The starting design was an 83-residue helical minibinder, modelled with its first and fourth helices lying against strands and loops of hydroxyisourate hydrolase.

Target sequence: MNAGISIHVVDVATGKVAEGLTVSVERLKDGNRELTCAGQIAANGLFAELADHSEMFEPGQYEVCLDVADFYRAQGIQLPQVPFLDVLVYRFGLDDPQQHYHLPFKLTAWGLSCFRGGA

Starting binder: SQVLLEQNRKALSNLVNLVEDPENKKIVADIAKEAMEKVEKGEVKEAKRFVMEQALEHSGNMDVFMNLESIKMAVQYYDFQAN

Backbone model:
């Protein structure tokens, strides 16, 4: 596995990959946010915009944002007026740009699990 | 309801099918089956506890551990929908 960030998302409510889920990745530096990329989860469950990453990410703080509520609404799921998860934000640190940082997200409308994979 | 049970049963089956390693898939499948049997008896909290305990017993196998967390989440999702 090459260096960089990869993201895989499973919709646990159906047991299928979360194809079409909107994802963005931002870098946080000195109180500023810099968009790294944005797109949607592909049919293989991976965030397609990261599939072509050959460039190393710089050490720093990053956030993954997942548009969870919109994903479930698009499937016809009725959510509360204030959904428990709306845009899910996962902040993590990337210290060694030679390592691979894999983020396997498991989601429902009411929960998430993510443990760093790769290395 | 029977609709919610069927949805949960299918979700667990799909989650097992995502496990690539055949030996790990067998482990996850056996545990998912027992968890589903408890759910069908209305023993949802017991199902979650059972899966959690199995995940801890397999904590040295990250693939199994992470897939059992998915099974537990699916059972919790059913619990939220049923209540």
């Amino acid at each position: 596995m090459n260096a960089g960030i990869s993201i895989h998302v499973v919709d646990v409510a159906t047991g299928k990959v979360a194809e079409g889920l909107t994802v963005s990745v931002e870098r946080l530096k000195d109180g500023n946010r810099e968009l790294t990329c944005a797109g949607q989860i592909a049919a293989n469950g991976l965030f397609a915009e990261l599939a072509d990453h050959s460039e190393m990410f710089e050490p720093g703080q990053y956030e993954v944002c997942l548009d969870v509520a919109d994903f479930y609404r698009a499937q016809g799921i009725q959510l509360p007026q204030v959904p428990f998860l709306d845009v899910l934000v996962y902040r993590f640190g990337l210290d060694d740009p030679q390592q691979h940082y894999h983020l396997p997200f498991k989601l429902t409308a009411w929960g998430l699990s993510c443990f760093r994979g790769g290395a | 309801s029977q609709v919610l049970l069927e949805q949960n049963r299918k979700a667990l089956s799909n989650l097992v099918n995502l496990v690539e390693d055949p030996e790990n898939k067998k482990i996850v499948a056996d545990i998912a089956k027992e968890a589903m049997e408890k759910v069908e008896k209305g023993e949802v909290k017991e199902a979650k506890r059972f899966v959690m305990e199995q995940a801890l017993e397999h904590s040295g196998n990250m693939d199994v551990f992470m897939n059992l967390e998915s099974i537990k989440m699916a059972v919790q999702y059913y619990d939220f929908q049923a209540n």

On binder helix 1, Ala11, Asn14, Leu15 and Leu18 met the target's Val10, Thr14 and Gly15. Helix 4 ran from target Pro104 and Phe115, past Lys106, to Trp110. The structures and all effects on binding came from a predictive model, not from measurement. Each trial was built on and compared with the reference, the best design up to that point.

## Trial 1: mid-helix 4

M66R+E69K+S70G+A74M was predicted to destabilize the complex severely, leaving no reliable pose. Binder Met66 had rested on target Pro104 and Phe115, and binder Ser70 had hydrogen-bonded to target Lys106. New positive charges near that lysine, or a helix-loosening glycine, could have been responsible.

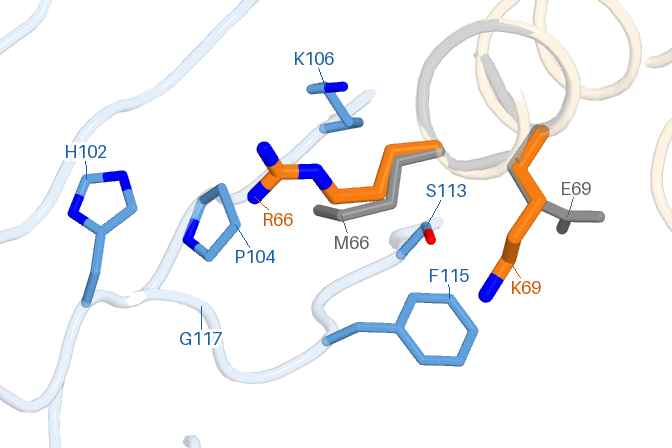
M66R and E69K laid onto the reference pose near target Pro104, Lys106 and Phe115, with old side chains gray, new ones orange and target residues blue. Each close-up shows one of several predicted models, with close polar atoms joined by dashes; the text counts only contacts that most of the models share.

## Trial 2: position 70

With S70A the modelled interface improved, and this variant became the reference. The serine's hydrogen bond to target Lys106 gave way to packing against the same residue. Alanine favors helices, and its methyl group may have suited the lysine's hydrocarbon stem.

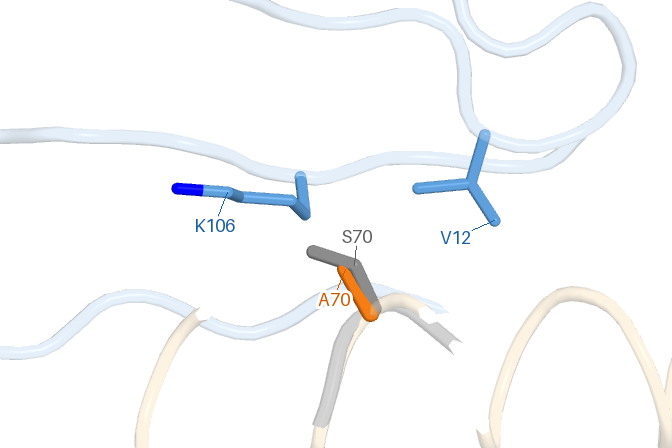
S70A beside target Val12 and Lys106.

## Trial 3: helices 1 and 4

Under Q2E+L18R+M73D+F80L the modelled interface deteriorated sharply, and the binder could not be placed with confidence. Its Met73 had nestled among target Val12, Lys106, Leu107 and Leu112. Burying aspartate there was probably costly, though arginine also replaced a leucine that had touched target Val10.

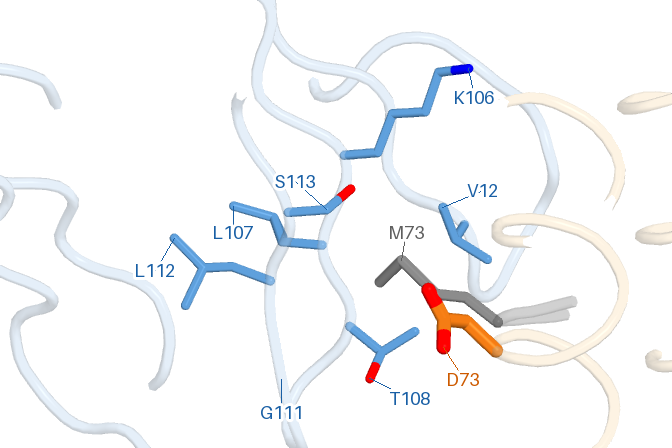
M73D among target Val12, Lys106, Leu107 and Leu112.

## Trial 4: position 15

L15E alone was predicted to destabilize the complex greatly. Binder Leu15 had lain against target Val12 and Gly15, and with glutamate no dependable pose emerged. That nonpolar patch presumably offered little compensation for stripping water from a charge.

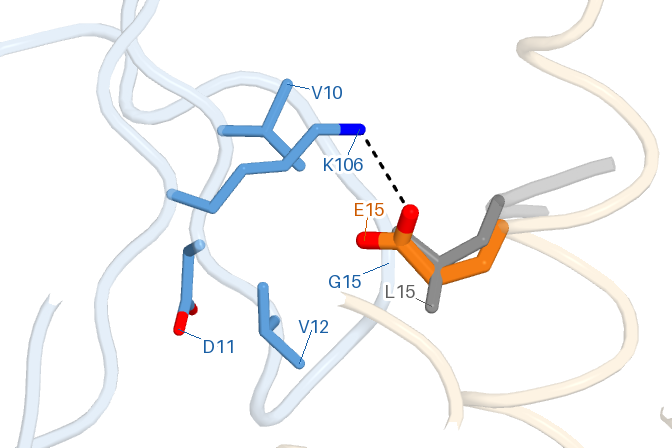
L15E near target Val10, Val12 and Gly15.

## Trial 5: position 62

M62F improved the modelled interface and was carried forward. Methionine had made no lasting contact, whereas phenylalanine reached target Pro104, Phe115, Arg116 and Gly117, plausibly by offering a broad, rigid face. Elsewhere, binder Glu69 gained a hydrogen bond to target Ser113, and binder Leu18 and Met66 reached target Val17 and Lys106, respectively.

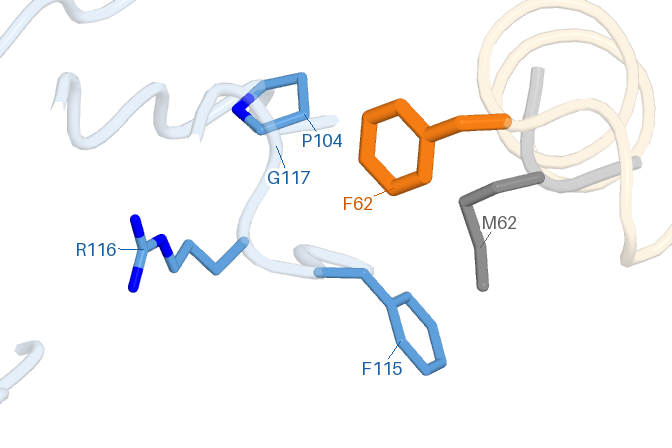
M62F with target Pro104, Phe115, Arg116 and Gly117.

## Trial 6: helices 2, 3 and 4

I27V+A55S+V75I+F80L brought a large predicted destabilization. Only position 80 touched the target, meeting its Trp110 before and after. Binder Leu18, Phe62 and Met66 lost hold of target Val17, Pro104 and Lys106, respectively. Internal packing may have shifted, since contacts at the mutated sites did not explain the result.

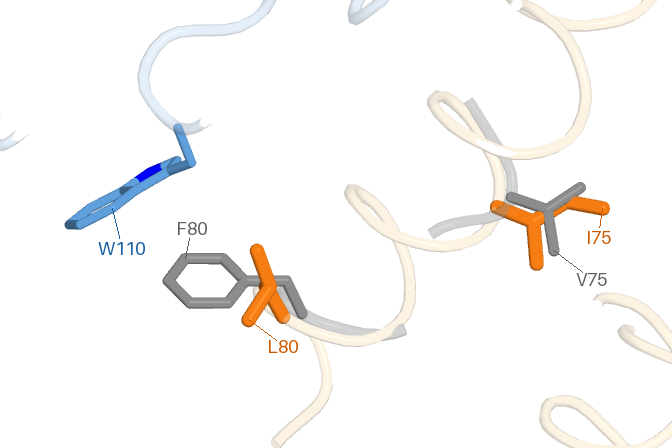
F80L and V75I, shown with target Trp110.

## Trial 7: helices 1 and 4

The modelled interface deteriorated badly with L15T+L18Q+M66Y+A70W, and no trustworthy pose remained. Polar residues replaced the leucines covering target Val10, Gly15 and Val17, while large rings arrived beside target Lys106. Lost nonpolar packing and crowding were both plausible causes.

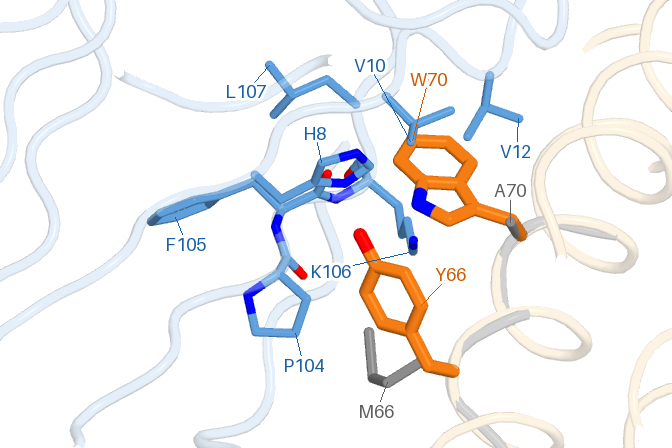
M66Y and A70W laid onto the reference pose near target Val12, Pro104 and Lys106.

## Trial 8: position 69

E69I was predicted to destabilize the complex. Glutamate had hydrogen-bonded to target Ser113, which isoleucine only grazed, and binder Phe62 slipped off target Pro104 and Arg116. The serine's hydroxyl appeared to prefer a polar partner.

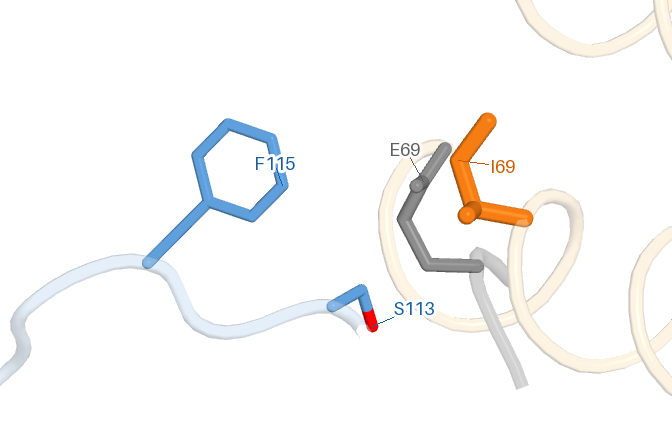
E69I beside target Ser113 and Phe115.

## Trial 9: position 15

L15F made the modelled interface deteriorate steeply. The ring kept leucine's contact with target Gly15 and added Val10 and Val12, but binder Leu18 lost target Val17, binder Phe62 lost target Phe115, and the hydrogen bond to target Ser113 disappeared. Extra bulk here may have unseated the rest of the binder.

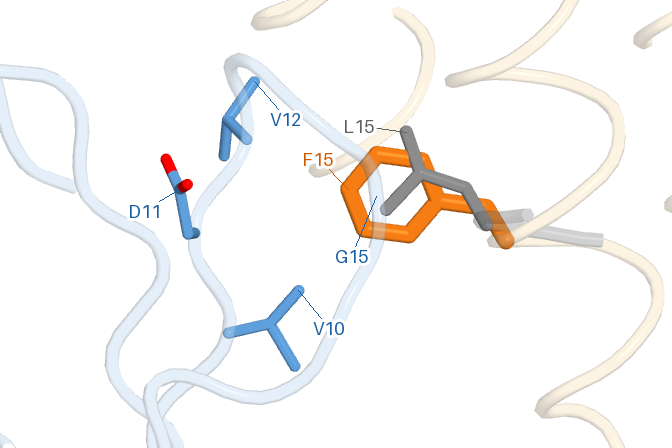
L15F with target Val10, Val12 and Gly15.

## Trial 10: helices 1 and 4

K10Q+F65I+M66E+Q81M was predicted to stabilize the complex and became the reference. Binder Glu66 kept methionine's packing against target Pro104 and Lys106 and added a salt bridge to the lysine. Binder positions 65 and 66 gave up target Phe115, and binder Phe62 lost target Pro104 and Arg116. The new Gln10 and Met81 only brushed the target. The charge pair was a plausible contributor, but no mutation was tested alone.

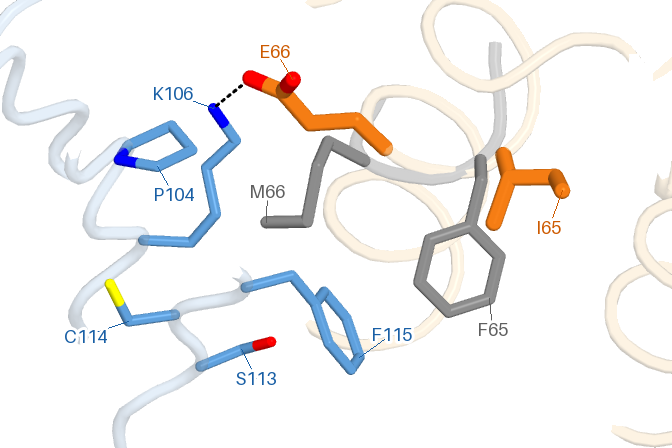
M66E and F65I near target Pro104, Lys106 and Phe115.

## Trial 11: position 62

F62M left the modelled interface about as good as before, and the reference kept phenylalanine. Methionine held target Phe115 but not Gly117, and binder Glu66 lost its salt bridge. In this background, neither the ring nor that bridge seemed indispensable.

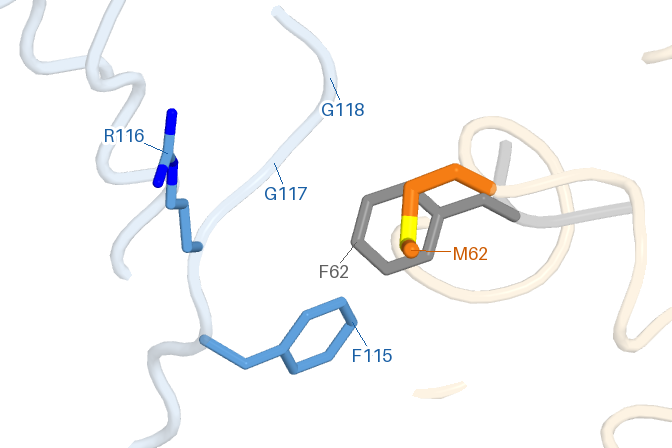
F62M beside target Phe115, Arg116 and Gly117.

## Trial 12: position 69

With E69I, now in the newer reference, the modelled interface again deteriorated. Glutamate had leaned on target Ser113, whereas isoleucine settled against Phe115. A new hydrophobic contact apparently did not make up for removing the serine's polar neighbor.

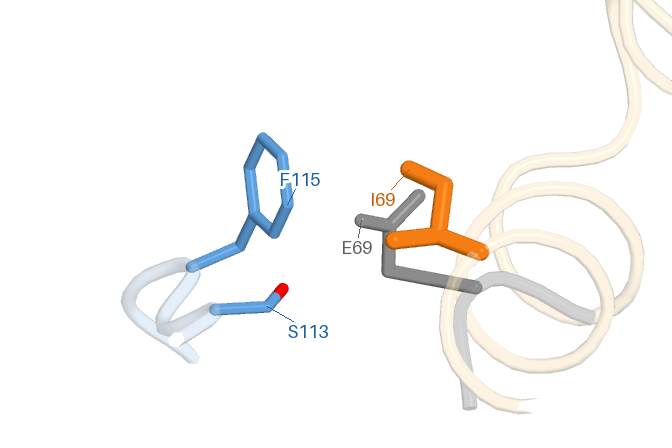
E69I with target Ser113 and Phe115.

## Trial 13: helices 1 and 4

L18Q+F62M+E69I+A70S was predicted to destabilize the complex strongly. Binder Gln18 traded packing on target Val10 for a hydrogen bond to the backbone of target Gly15, and binder Ser70 hydrogen-bonded to target Lys106. The binder's Met62 lost contact, its Ile69 moved to target Phe115, and its Glu66 lost the salt bridge. Ile69 and Ser70 had each fared worse separately, so the share of Gln18 was unclear.

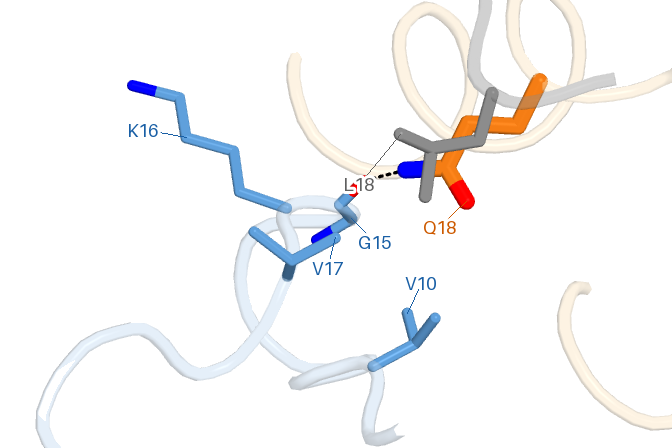
L18Q near target Val10, Gly15 and Val17.

## Trial 14: position 66

The modelled interface deteriorated with E66W. Tryptophan retained target Pro104 and Lys106 and spread onto Ser113 and Phe115, but could not form a salt bridge. Wider coverage seemed less useful than a smaller, acidic side chain.

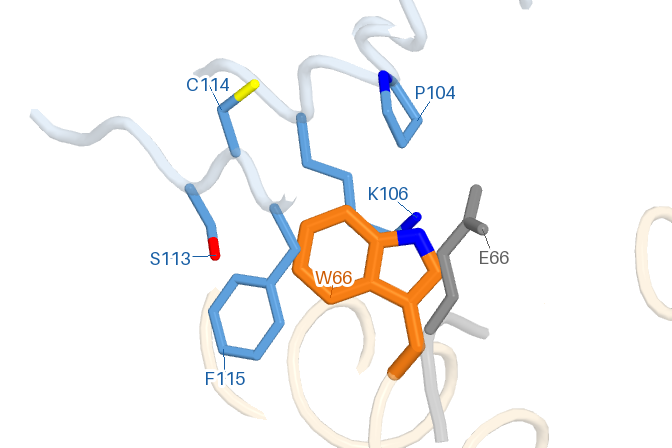
E66W with target Pro104, Lys106, Ser113 and Phe115.

## Trial 15: helix 4

For A70M+M73H+A74I+Y77S, the predicted destabilization was large and the pose uncertain. Binder Met73 had contacted target Lys106, Leu107, Leu112 and Ser113, and binder Tyr77 had covered target Ala13, Thr108 and Trp110. Replacing both while enlarging the nearby alanines probably spoiled the helix's fit.

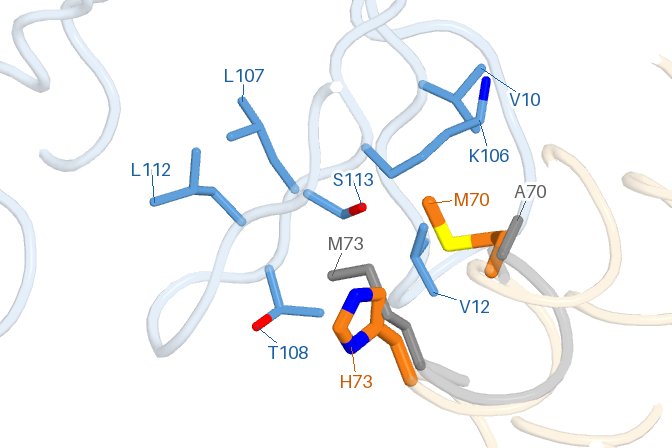
M73H and A70M laid onto the reference pose near target Lys106, Leu107 and Leu112.

## Trial 16: helix 1

A11M+N14Y+L15N+L18S caused the modelled interface to deteriorate drastically, with no credible pose. The mutations removed the asparagine that had hydrogen-bonded to the backbone of target Thr14 and the leucines on target Gly15 and Val10. Those losses could not be separated from the added bulk at binder position 11.

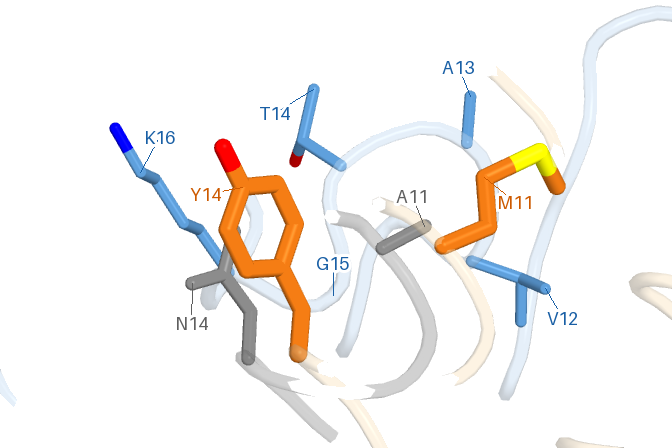
A11M and N14Y near target Ala13, Thr14 and Gly15.

## Trial 17: position 11

A11Q was predicted to destabilize the complex. Glutamine kept alanine's contact with target Thr14, and also touched target Ala13 and hydrogen-bonded to its backbone. These gains did not explain the outcome, though a small residue may simply have fitted this loop better.

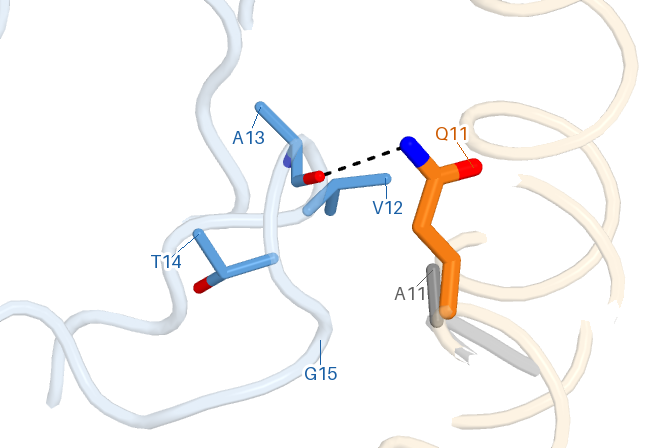
A11Q beside target Ala13 and Thr14.

## Trial 18: position 62

Predicted stability was essentially unchanged by F62N, which was not kept. Asparagine let go of target Phe115 and Gly117, and binder Tyr77 lost target Trp110. As with methionine, this suggested that position 62 mattered less after trial 10.

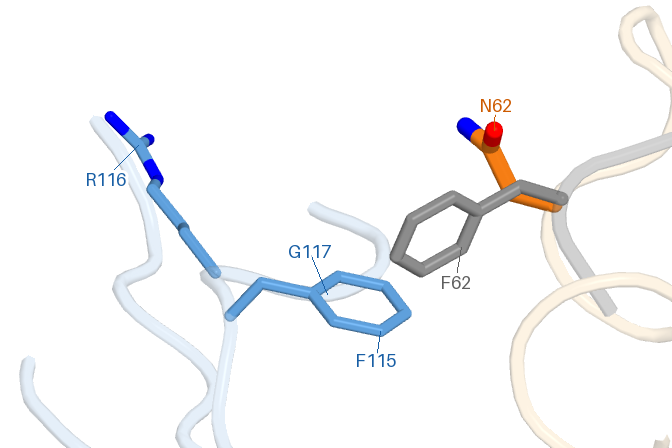
F62N near target Phe115, Arg116 and Gly117.

## Trial 19: position 66

With E66F the modelled interface deteriorated severely. Phenylalanine lay against target Pro104, Lys106 and Phe115 without the salt bridge, and binder Glu69 lost target Ser113. As with tryptophan, a ring seemed a poor substitute for the acid, and disturbing its neighbor may have added to the cost.

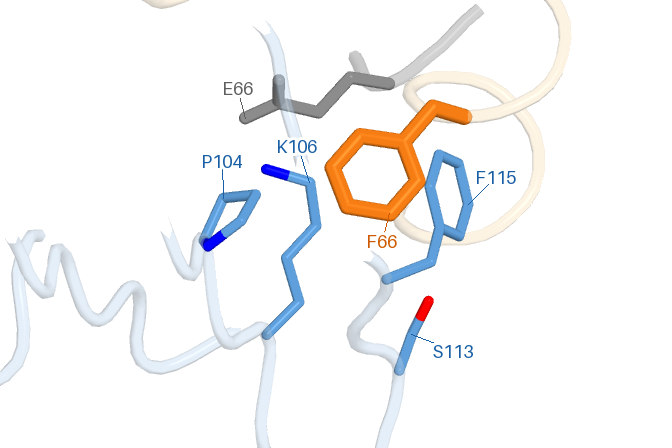
E66F with target Pro104, Lys106, Ser113 and Phe115.

## The final design and the target's preferences

The best design came from trial 10 and carried K10Q+M62F+F65I+M66E+S70A+Q81M. Its modelled interface was confidently predicted and greatly improved over the start.

Final binder: SQVLLEQNRQALSNLVNLVEDPENKKIVADIAKEAMEKVEKGEVKEAKRFVMEQALEHSGNFDVIENLEAIKMAVQYYDFMAN

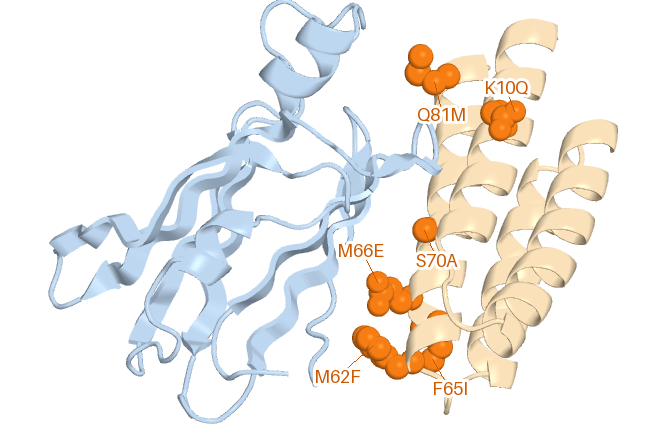
The whole final complex, with the target pale blue, the binder pale orange and side chains that differ from the start as orange spheres.

On binder helix 4, the predictions favored alanine over serine at position 70 and glutamate over aromatic rings at 66, both facing target Lys106, and glutamate over isoleucine at 69, beside target Ser113. Phenylalanine at 62 helped at first but was later replaceable. The binder's Met73, Tyr77 and Phe80 supplied nonpolar and aromatic packing from target Leu107 and Leu112 to Trp110, although none was mutated alone.

On binder helix 1, the predictions favored a small Ala11 and a medium-sized, nonpolar Leu15, accompanied by the hydrogen-bonding Asn14 and nonpolar Leu18, which were changed only in groups. They argued against an acid or a ring at position 15, glutamine at 11 and, less certainly, positive charge near target Lys106. Larger side chains that merely touched more of the target were often predicted to weaken binding.